Changing a Nanobody Against a Ribbon-Helix-Helix Protein

Our target is a ribbon-helix-helix domain-containing protein from Rhodospirillales: MLKIVCGEKPLSHRFQNIQSRLQSRNVTICGHRTSLRLEGDVWSALEEICIRENKSVHAVCELIEERRVGSSRTAAVRAYILTYFRAAASESGHVQAGHGSMKQVKNQAPASDQTCVNTEIRVNL

Our starting binder is a nanobody, numbered sequentially along its chain: QVQLVESGGGLVQPGGSLRLSCAASRSFEGAVYVGWYRQAPGKERESVASHWSDGRLEYADSVKGRFTISRDNAKNTVYLQMNSLKPEDTAVYYCTTYYREEGGLSWGQGTQVTVSS

This is the structural model for those sequences.
Amino acid sequence: MLKIVCGEKPLSHRFQNIQSRLQSRNVTICGHRTSLRLEGDVWSALEEICIRENKSVHAVCELIEERRVGSSRTAAVRAYILTYFRAAASESGHVQAGHGSMKQVKNQAPASDQTCVNTEIRVNL
Amino acid sequence: QVQLVESGGGLVQPGGSLRLSCAASRSFEGAVYVGWYRQAPGKERESVASHWSDGRLEYADSVKGRFTISRDNAKNTVYLQMNSLKPEDTAVYYCTTYYREEGGLSWGQGTQVTVSS
């Protein structure tokens, strides 16, 4: 994990607390109970979609299933979530989130970085 | 299922202020989401203000700068401070929450806000 030190904490605290462990939860799709294994933050993103759409997790998963072709159910869910939030992305939203401002920490031990031990991304502003 | 009770609605003149409160039958500390929606006559219910568990606050464009959502976990209450009210803010206002273990939004019965000259 690359440590971000732009003089201040990152703009989003969730950047440092990614929940990537798989968690299983049951959902009902077309009257059939099944289990999905998704990362914690993927479940959180799916929950946000449910809230925004005023639909149960079962209803959202059923809509995704109706359109699934050639992939696993979990892959379809992850792809739907990614597409959903990317459709709402804007340049001002990227700026507000601090995108494009990663930089290398001075005197940081070589074994620590923000992504895959990447040590060189310098950003201004 | 959590019970939500809104209060603080009423009749107010344009430019006035109101503070809505939402009391819950369980602690808001476990909520993934707490928010305010409104429904004007003949219109669909719309999100007004949102308070996510990760700290994000979101507002409808029509209310930014005028409305503020806040929560007081010690009092188990969520507030909507509404300033500079306009006739188009006239609606029934609903408190809503999402708890992961309940798997869906819970809604209060609503409180009427009327802004009239």

However plausible they look, the structures and binding effects here are all predictions, not measurements.

We begin with Tyr33→Ser/Gly103→Arg, and computed binding goes down sharply. Tyr33, in CDR1, rests against the target's Ile51, while Gly103, in CDR3, only grazes target Ser56 and Val57. The variant cannot be placed reliably, so we have no new contacts to inspect and cannot divide the blame. We keep the starting design.

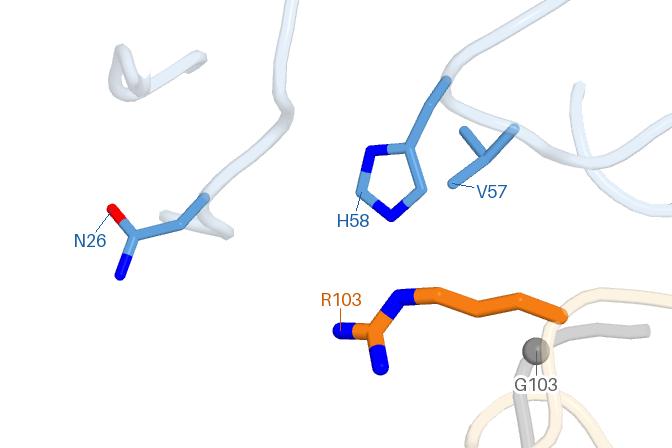
Gly103→Arg is overlaid on the earlier pose, with the old residue gray, the new one orange, and target Asn26, Val57 and His58 blue. Throughout, dashed lines are the polar contacts of just the one model drawn; some don't hold up in repeat predictions, and the text doesn't count them.

Next comes Gly104→Glu in CDR3, which is predicted to strengthen binding. The glycine has no lasting contact, whereas glutamate lies against target Ser56, and the neighboring binder Gly103 gains a hydrogen bond between its backbone and that of target Val57. Together these probably help seat the loop. This becomes the running best.

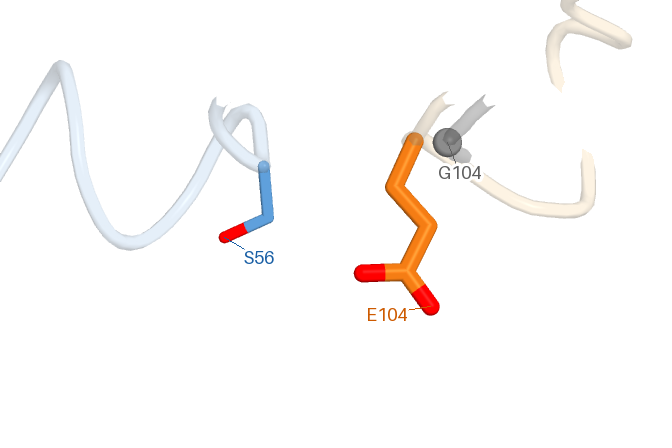
Gly104→Glu is shown with target Ser56.

With Tyr98→Phe/Glu104→Gln, both in CDR3, the modelled interaction gets stronger. Phe98 keeps the tyrosine's contacts with target Glu47 and Ile51 and adds Cys50, while Gln104 stays against target Ser56. Shedding a hydroxyl may suit that partly nonpolar patch, or removing the charge may help; we cannot separate the two. Both mutations are carried forward.

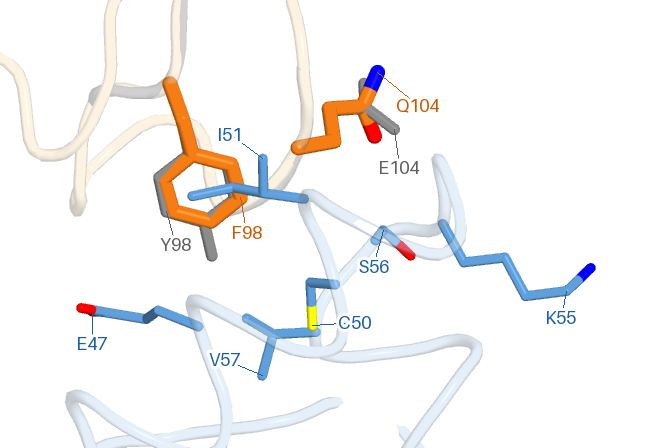
Tyr98→Phe/Glu104→Gln appears in the new pose, with target Glu47, Cys50, Ile51 and Ser56.

Arg100→Phe, in the same loop, is predicted to weaken binding greatly. Arginine lies along target Arg25 and Glu47 and forms a salt bridge with the glutamate. Phenylalanine keeps only the Arg25 contact, and the binder's framework Trp107 loses touch with target Asn54. The salt bridge seems well worth having a positive charge near Arg25, and Arg100 stays.

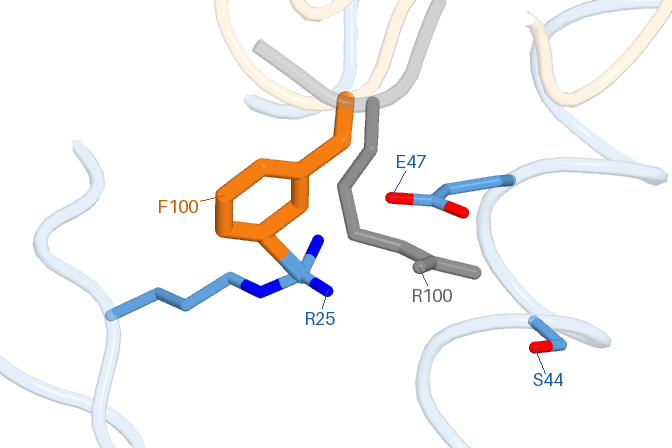
Arg100→Phe is drawn with target Arg25, Ser44 and Glu47.

Now take Val32→Thr/Trp52→Val, which is predicted to destabilize the complex severely. In CDR1, position 32 only brushes the target before and after. In CDR2, Trp52 covers target Glu48 and Ile51, but valine holds neither, and the binder shifts. Losing the broad ring is the likelier cause, though the pair cannot prove it. We keep neither mutation.

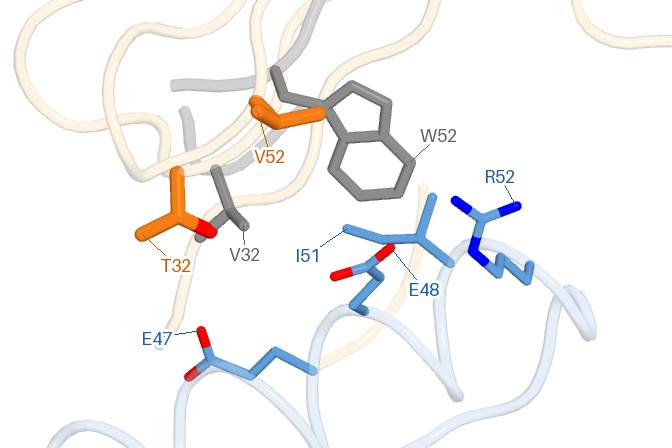
Val32→Thr/Trp52→Val is shown with target Glu47, Glu48, Ile51 and Arg52.

On making Leu105→Asp in CDR3, we see computed binding go down steeply. Leucine nestles against target Ile51 and Asn54, and with aspartate no dependable arrangement emerges. A short, charged side chain is presumably a poor partner for isoleucine's hydrocarbon surface. The leucine remains.

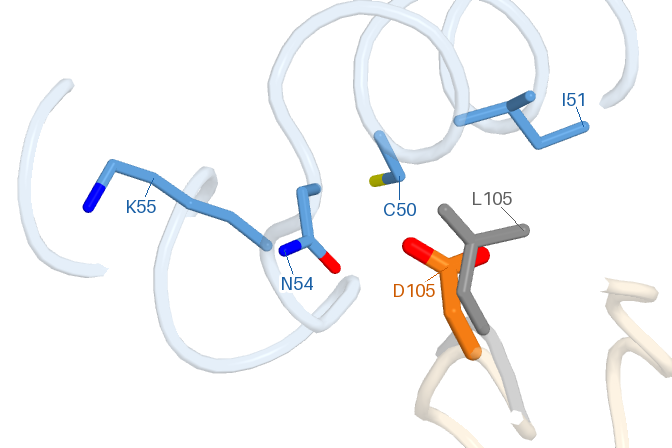
Leu105→Asp is overlaid on the earlier pose, beside target Cys50, Ile51, Asn54 and Lys55.

Turning to CDR2, Arg56→Ile/Glu58→Val makes the modelled interaction much weaker. The binder's Arg56 forms a salt bridge with target Glu48, and its Glu58 forms another with target Arg52. Neither nonpolar replacement keeps a steady contact, and the binder moves. Those complementary charges probably help align it on the target helix, and we retain them.

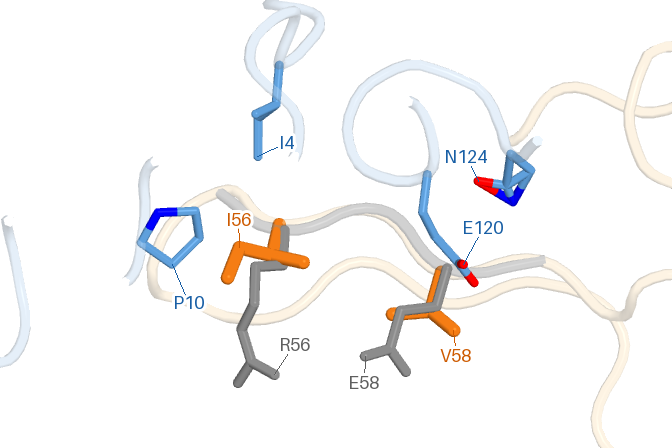
Arg56→Ile/Glu58→Val appears in the new pose, with target Ile4, Pro10, Glu120 and Asn124.

Tyr33→Phe leaves computed binding about the same. Either ring sits against target Ile51, which suggests that the hydroxyl contributes little here. The running best keeps its tyrosine.

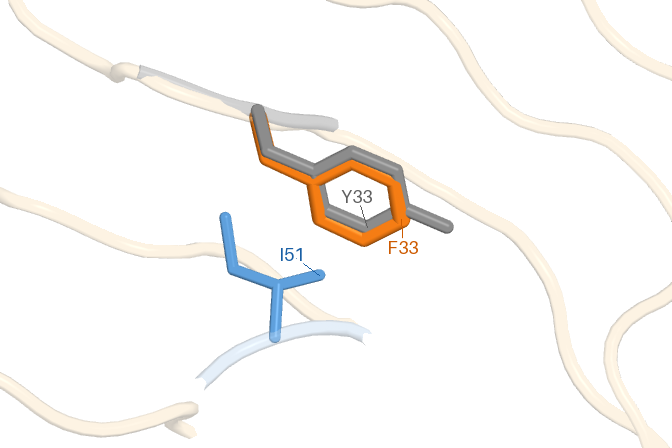
Tyr33→Phe is shown beside target Ile51.

For His51→Gly, in the binder's CDR2, the modelled interaction is essentially unchanged. The binder does shift, but neither residue makes sustained contact with the target, which may be why the swap is tolerated. It is not carried forward.

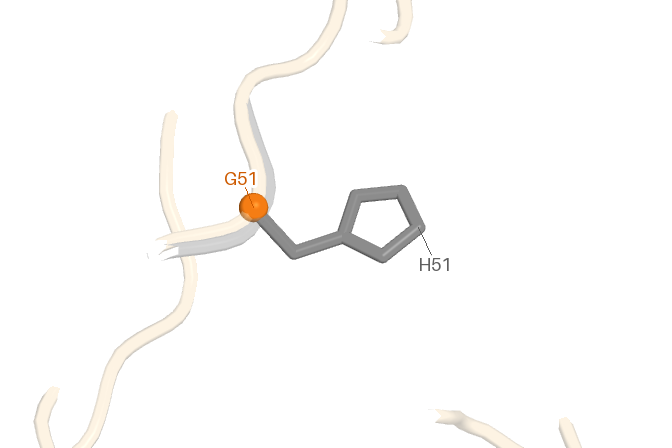
His51→Gly appears in the new pose, with no target residue near enough to draw.

The variant Arg100→Tyr/Gln104→Asp is predicted to diminish binding substantially. Tyr100 only skims target Arg25 and Glu47, with no salt bridge, while Asp104 still meets target Ser56. Binder Val32 settles onto target Glu47, but binder Trp107 leaves target Asn54. The lost bridge is the natural suspect, although the aspartate may contribute. We drop both mutations.

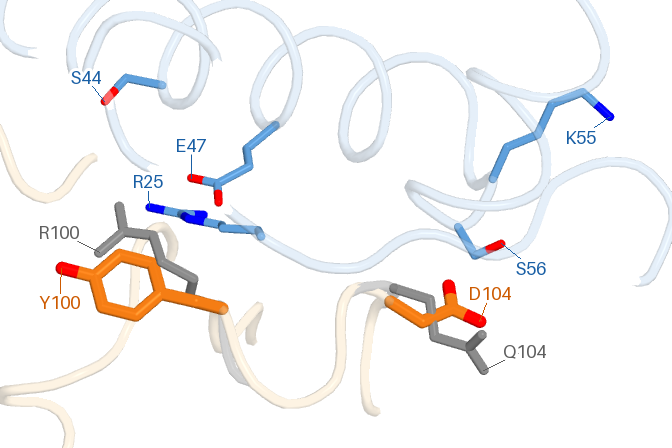
Arg100→Tyr/Gln104→Asp is drawn with target Arg25, Ser44, Glu47, Lys55 and Ser56.

With Phe98→Tyr/Arg100→Met, computed binding goes far down. Tyr98 touches the same target residues as phenylalanine, so the Cys50 contact is not unique to Phe98. Methionine lies along target Arg25 and Glu47 as arginine does, but cannot form the salt bridge, and binder Trp107 again loses target Asn54. Packing alone appears insufficient at position 100, though the reversal at 98 may also cost something. The running best stands.

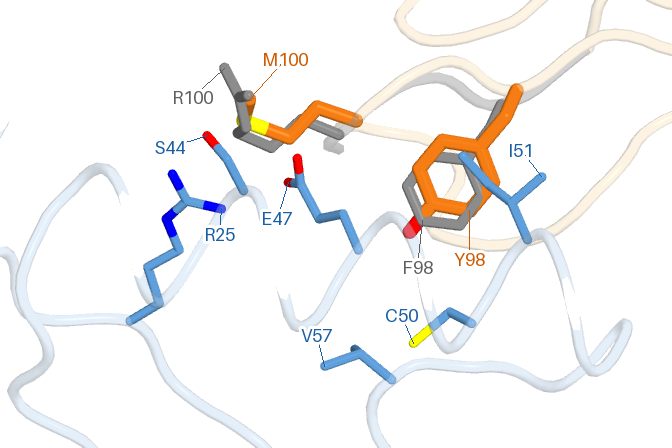
Phe98→Tyr/Arg100→Met is shown with target Arg25, Glu47, Cys50 and Ile51.

Tyr33→His/Gly103→Val is predicted to weaken binding. His33 still meets target Ile51, and Val103 keeps the backbone hydrogen bond to target Val57 while also leaning on that residue. Binder Val32 gains contact with target Glu47 and Ile51, and binder Arg100 hydrogen-bonds to target Ser44, though binder Trp107 loses target Asn54. These contacts do not readily explain the decline. We set the variant aside.

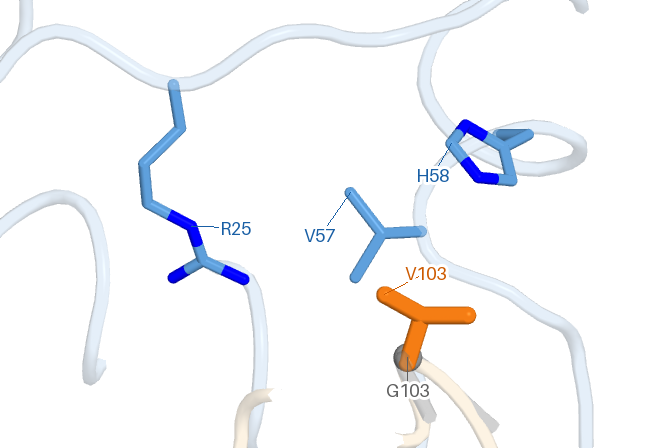
Gly103→Val is drawn with target Arg25, Val57 and His58.

Now consider Gly103→Arg by itself: the modelled interaction gets far weaker. Arginine preserves the backbone bond to target Val57, rests against it, and adds a hydrogen bond to the backbone of target Asn26. Yet the binder shifts, and its Phe98 parts from target Cys50. Perhaps extra positive charge near target Arg25 outweighs the added contacts. We do not adopt it.

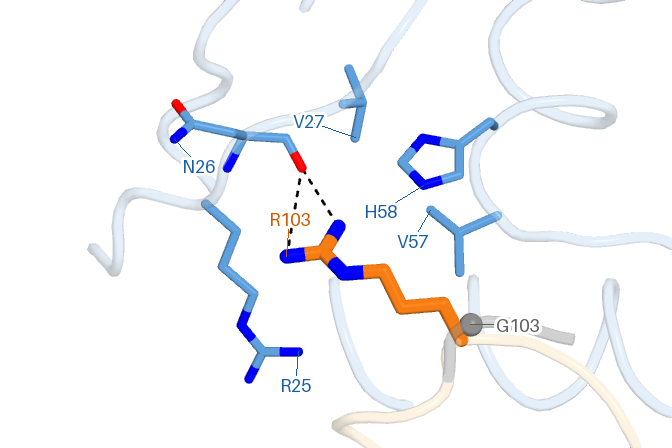
Gly103→Arg is shown with target Arg25, Asn26, Val27, Val57 and His58.

Trp52→His/Gly103→Thr is predicted to destabilize the complex greatly. Beforehand, binder Trp52 covers target Glu48 and Ile51, and binder Gly103 bonds to the backbone of target Val57. Afterward there is no trustworthy placement to examine. A smaller, more polar ring may cover the helix poorly, but threonine could also be responsible. Neither is kept.

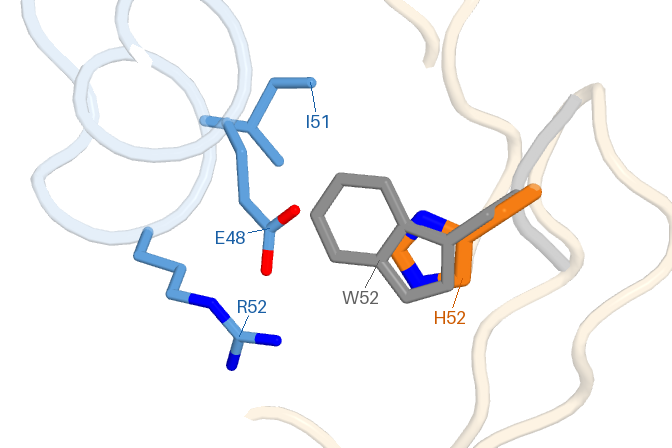
Trp52→His is overlaid on the earlier pose, beside target Glu48, Ile51 and Arg52.

After Leu57→Glu in the binder's CDR2, computed binding holds roughly level. Neither side chain engages the target consistently, so the new charge presumably has little to act on. The running best is unchanged.

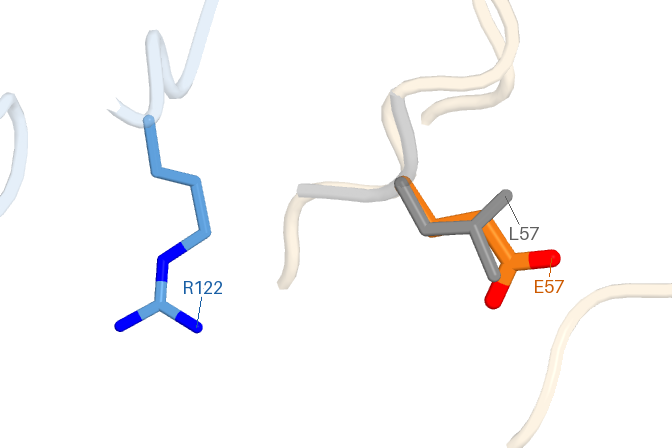
Leu57→Glu is drawn with target Arg122.

One position earlier, Arg56→Thr is predicted to diminish binding sharply. Threonine is short and neutral, unable to reproduce arginine's salt bridge to target Glu48, and the variant's position on the target becomes uncertain. This single mutation suggests that binder Arg56 matters in its own right, despite the like charge of target Arg52 nearby. It stays.

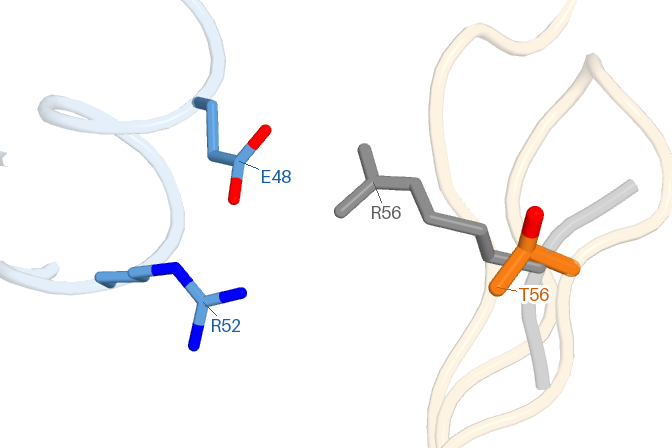
Arg56→Thr is overlaid on the earlier pose, beside target Glu48 and Arg52.

Ala31→Val/Gly103→Tyr is predicted to boost binding. Position 31, in CDR1, has no regular target contact either way. Tyr103 keeps the backbone bond to target Val57, spreads across target Arg25, Val57 and His58, and hydrogen-bonds to the backbone of target Asn26. Binder Arg100 also gains a backbone hydrogen bond with target Arg25 and a hydrogen bond to target Ser44. A neutral ring plausibly fills this space without repulsion, although no variant isolates it. Both mutations enter the running best.

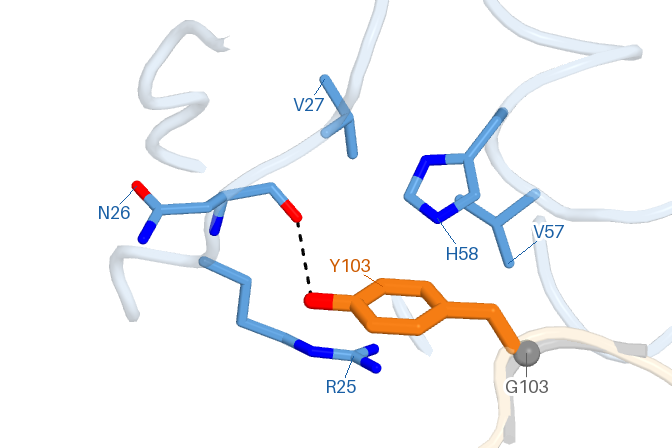
Gly103→Tyr is shown with target Arg25, Asn26, Val27, Val57 and His58.

With Val32→Glu/Tyr103→His, the modelled interaction gets much weaker. No reliable complex emerges, so we reason from the old contacts. Binder Val32 touches target Glu47, where a glutamate would bring like charges together, and histidine may not match tyrosine's reach across target Arg25, Asn26, Val57 and His58. Either could hurt, and we take neither.

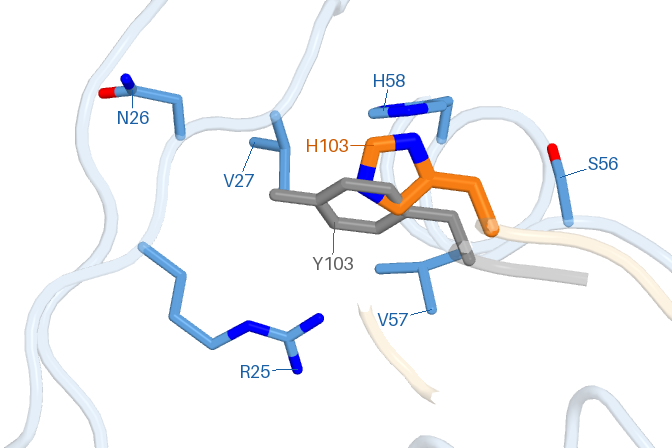
Tyr103→His is overlaid on the earlier pose, beside target Arg25, Asn26, Val57 and His58.

The best design overall therefore carries Ala31→Val/Tyr98→Phe/Gly103→Tyr/Gly104→Gln. Its interface is modelled with confidence, and its predicted binding is far stronger than that of the starting nanobody.

Here is its sequence: QVQLVESGGGLVQPGGSLRLSCAASRSFEGVVYVGWYRQAPGKERESVASHWSDGRLEYADSVKGRFTISRDNAKNTVYLQMNSLKPEDTAVYYCTTFYREEYQLSWGQGTQVTVSS

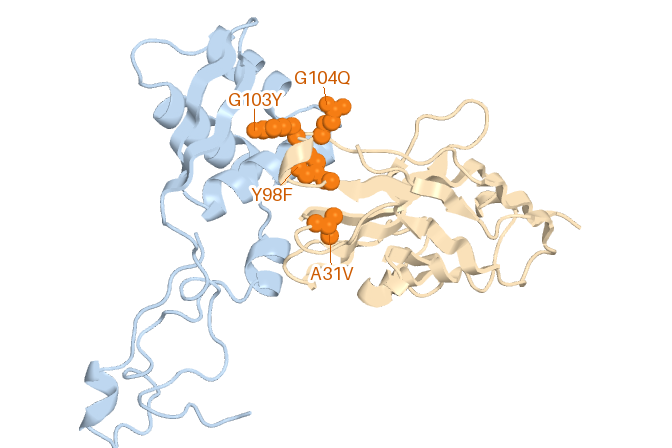
The whole final complex shows the target in pale blue and the binder in pale orange, with side chains that differ from the start as orange spheres.

So what does this target want from a binder? The predictions favor nonpolar cover around target Ile51, supplied by the binder's Trp52, Phe98, Leu105 and either tyrosine or phenylalanine at 33. Around that patch they favor complementary charges: binder Arg100 for target Glu47, binder Arg56 for target Glu48, and binder Glu58 for target Arg52, though Glu58 is never changed alone. In CDR3 they favor tyrosine at 103, with its backbone bonded to target Val57, and a polar side chain such as glutamine at 104 against target Ser56. Binder Val32 and Trp107 complete the surface, while binder positions 51 and 57 tolerate the swaps tried.

The predictions argue against neutralizing the binder's Arg56 or Arg100, or placing aspartate at 105 or arginine at 103. On the less certain evidence of paired mutations, they also discourage shrinking Trp52, putting serine or histidine at 33, or bringing an acid to position 32 beside target Glu47.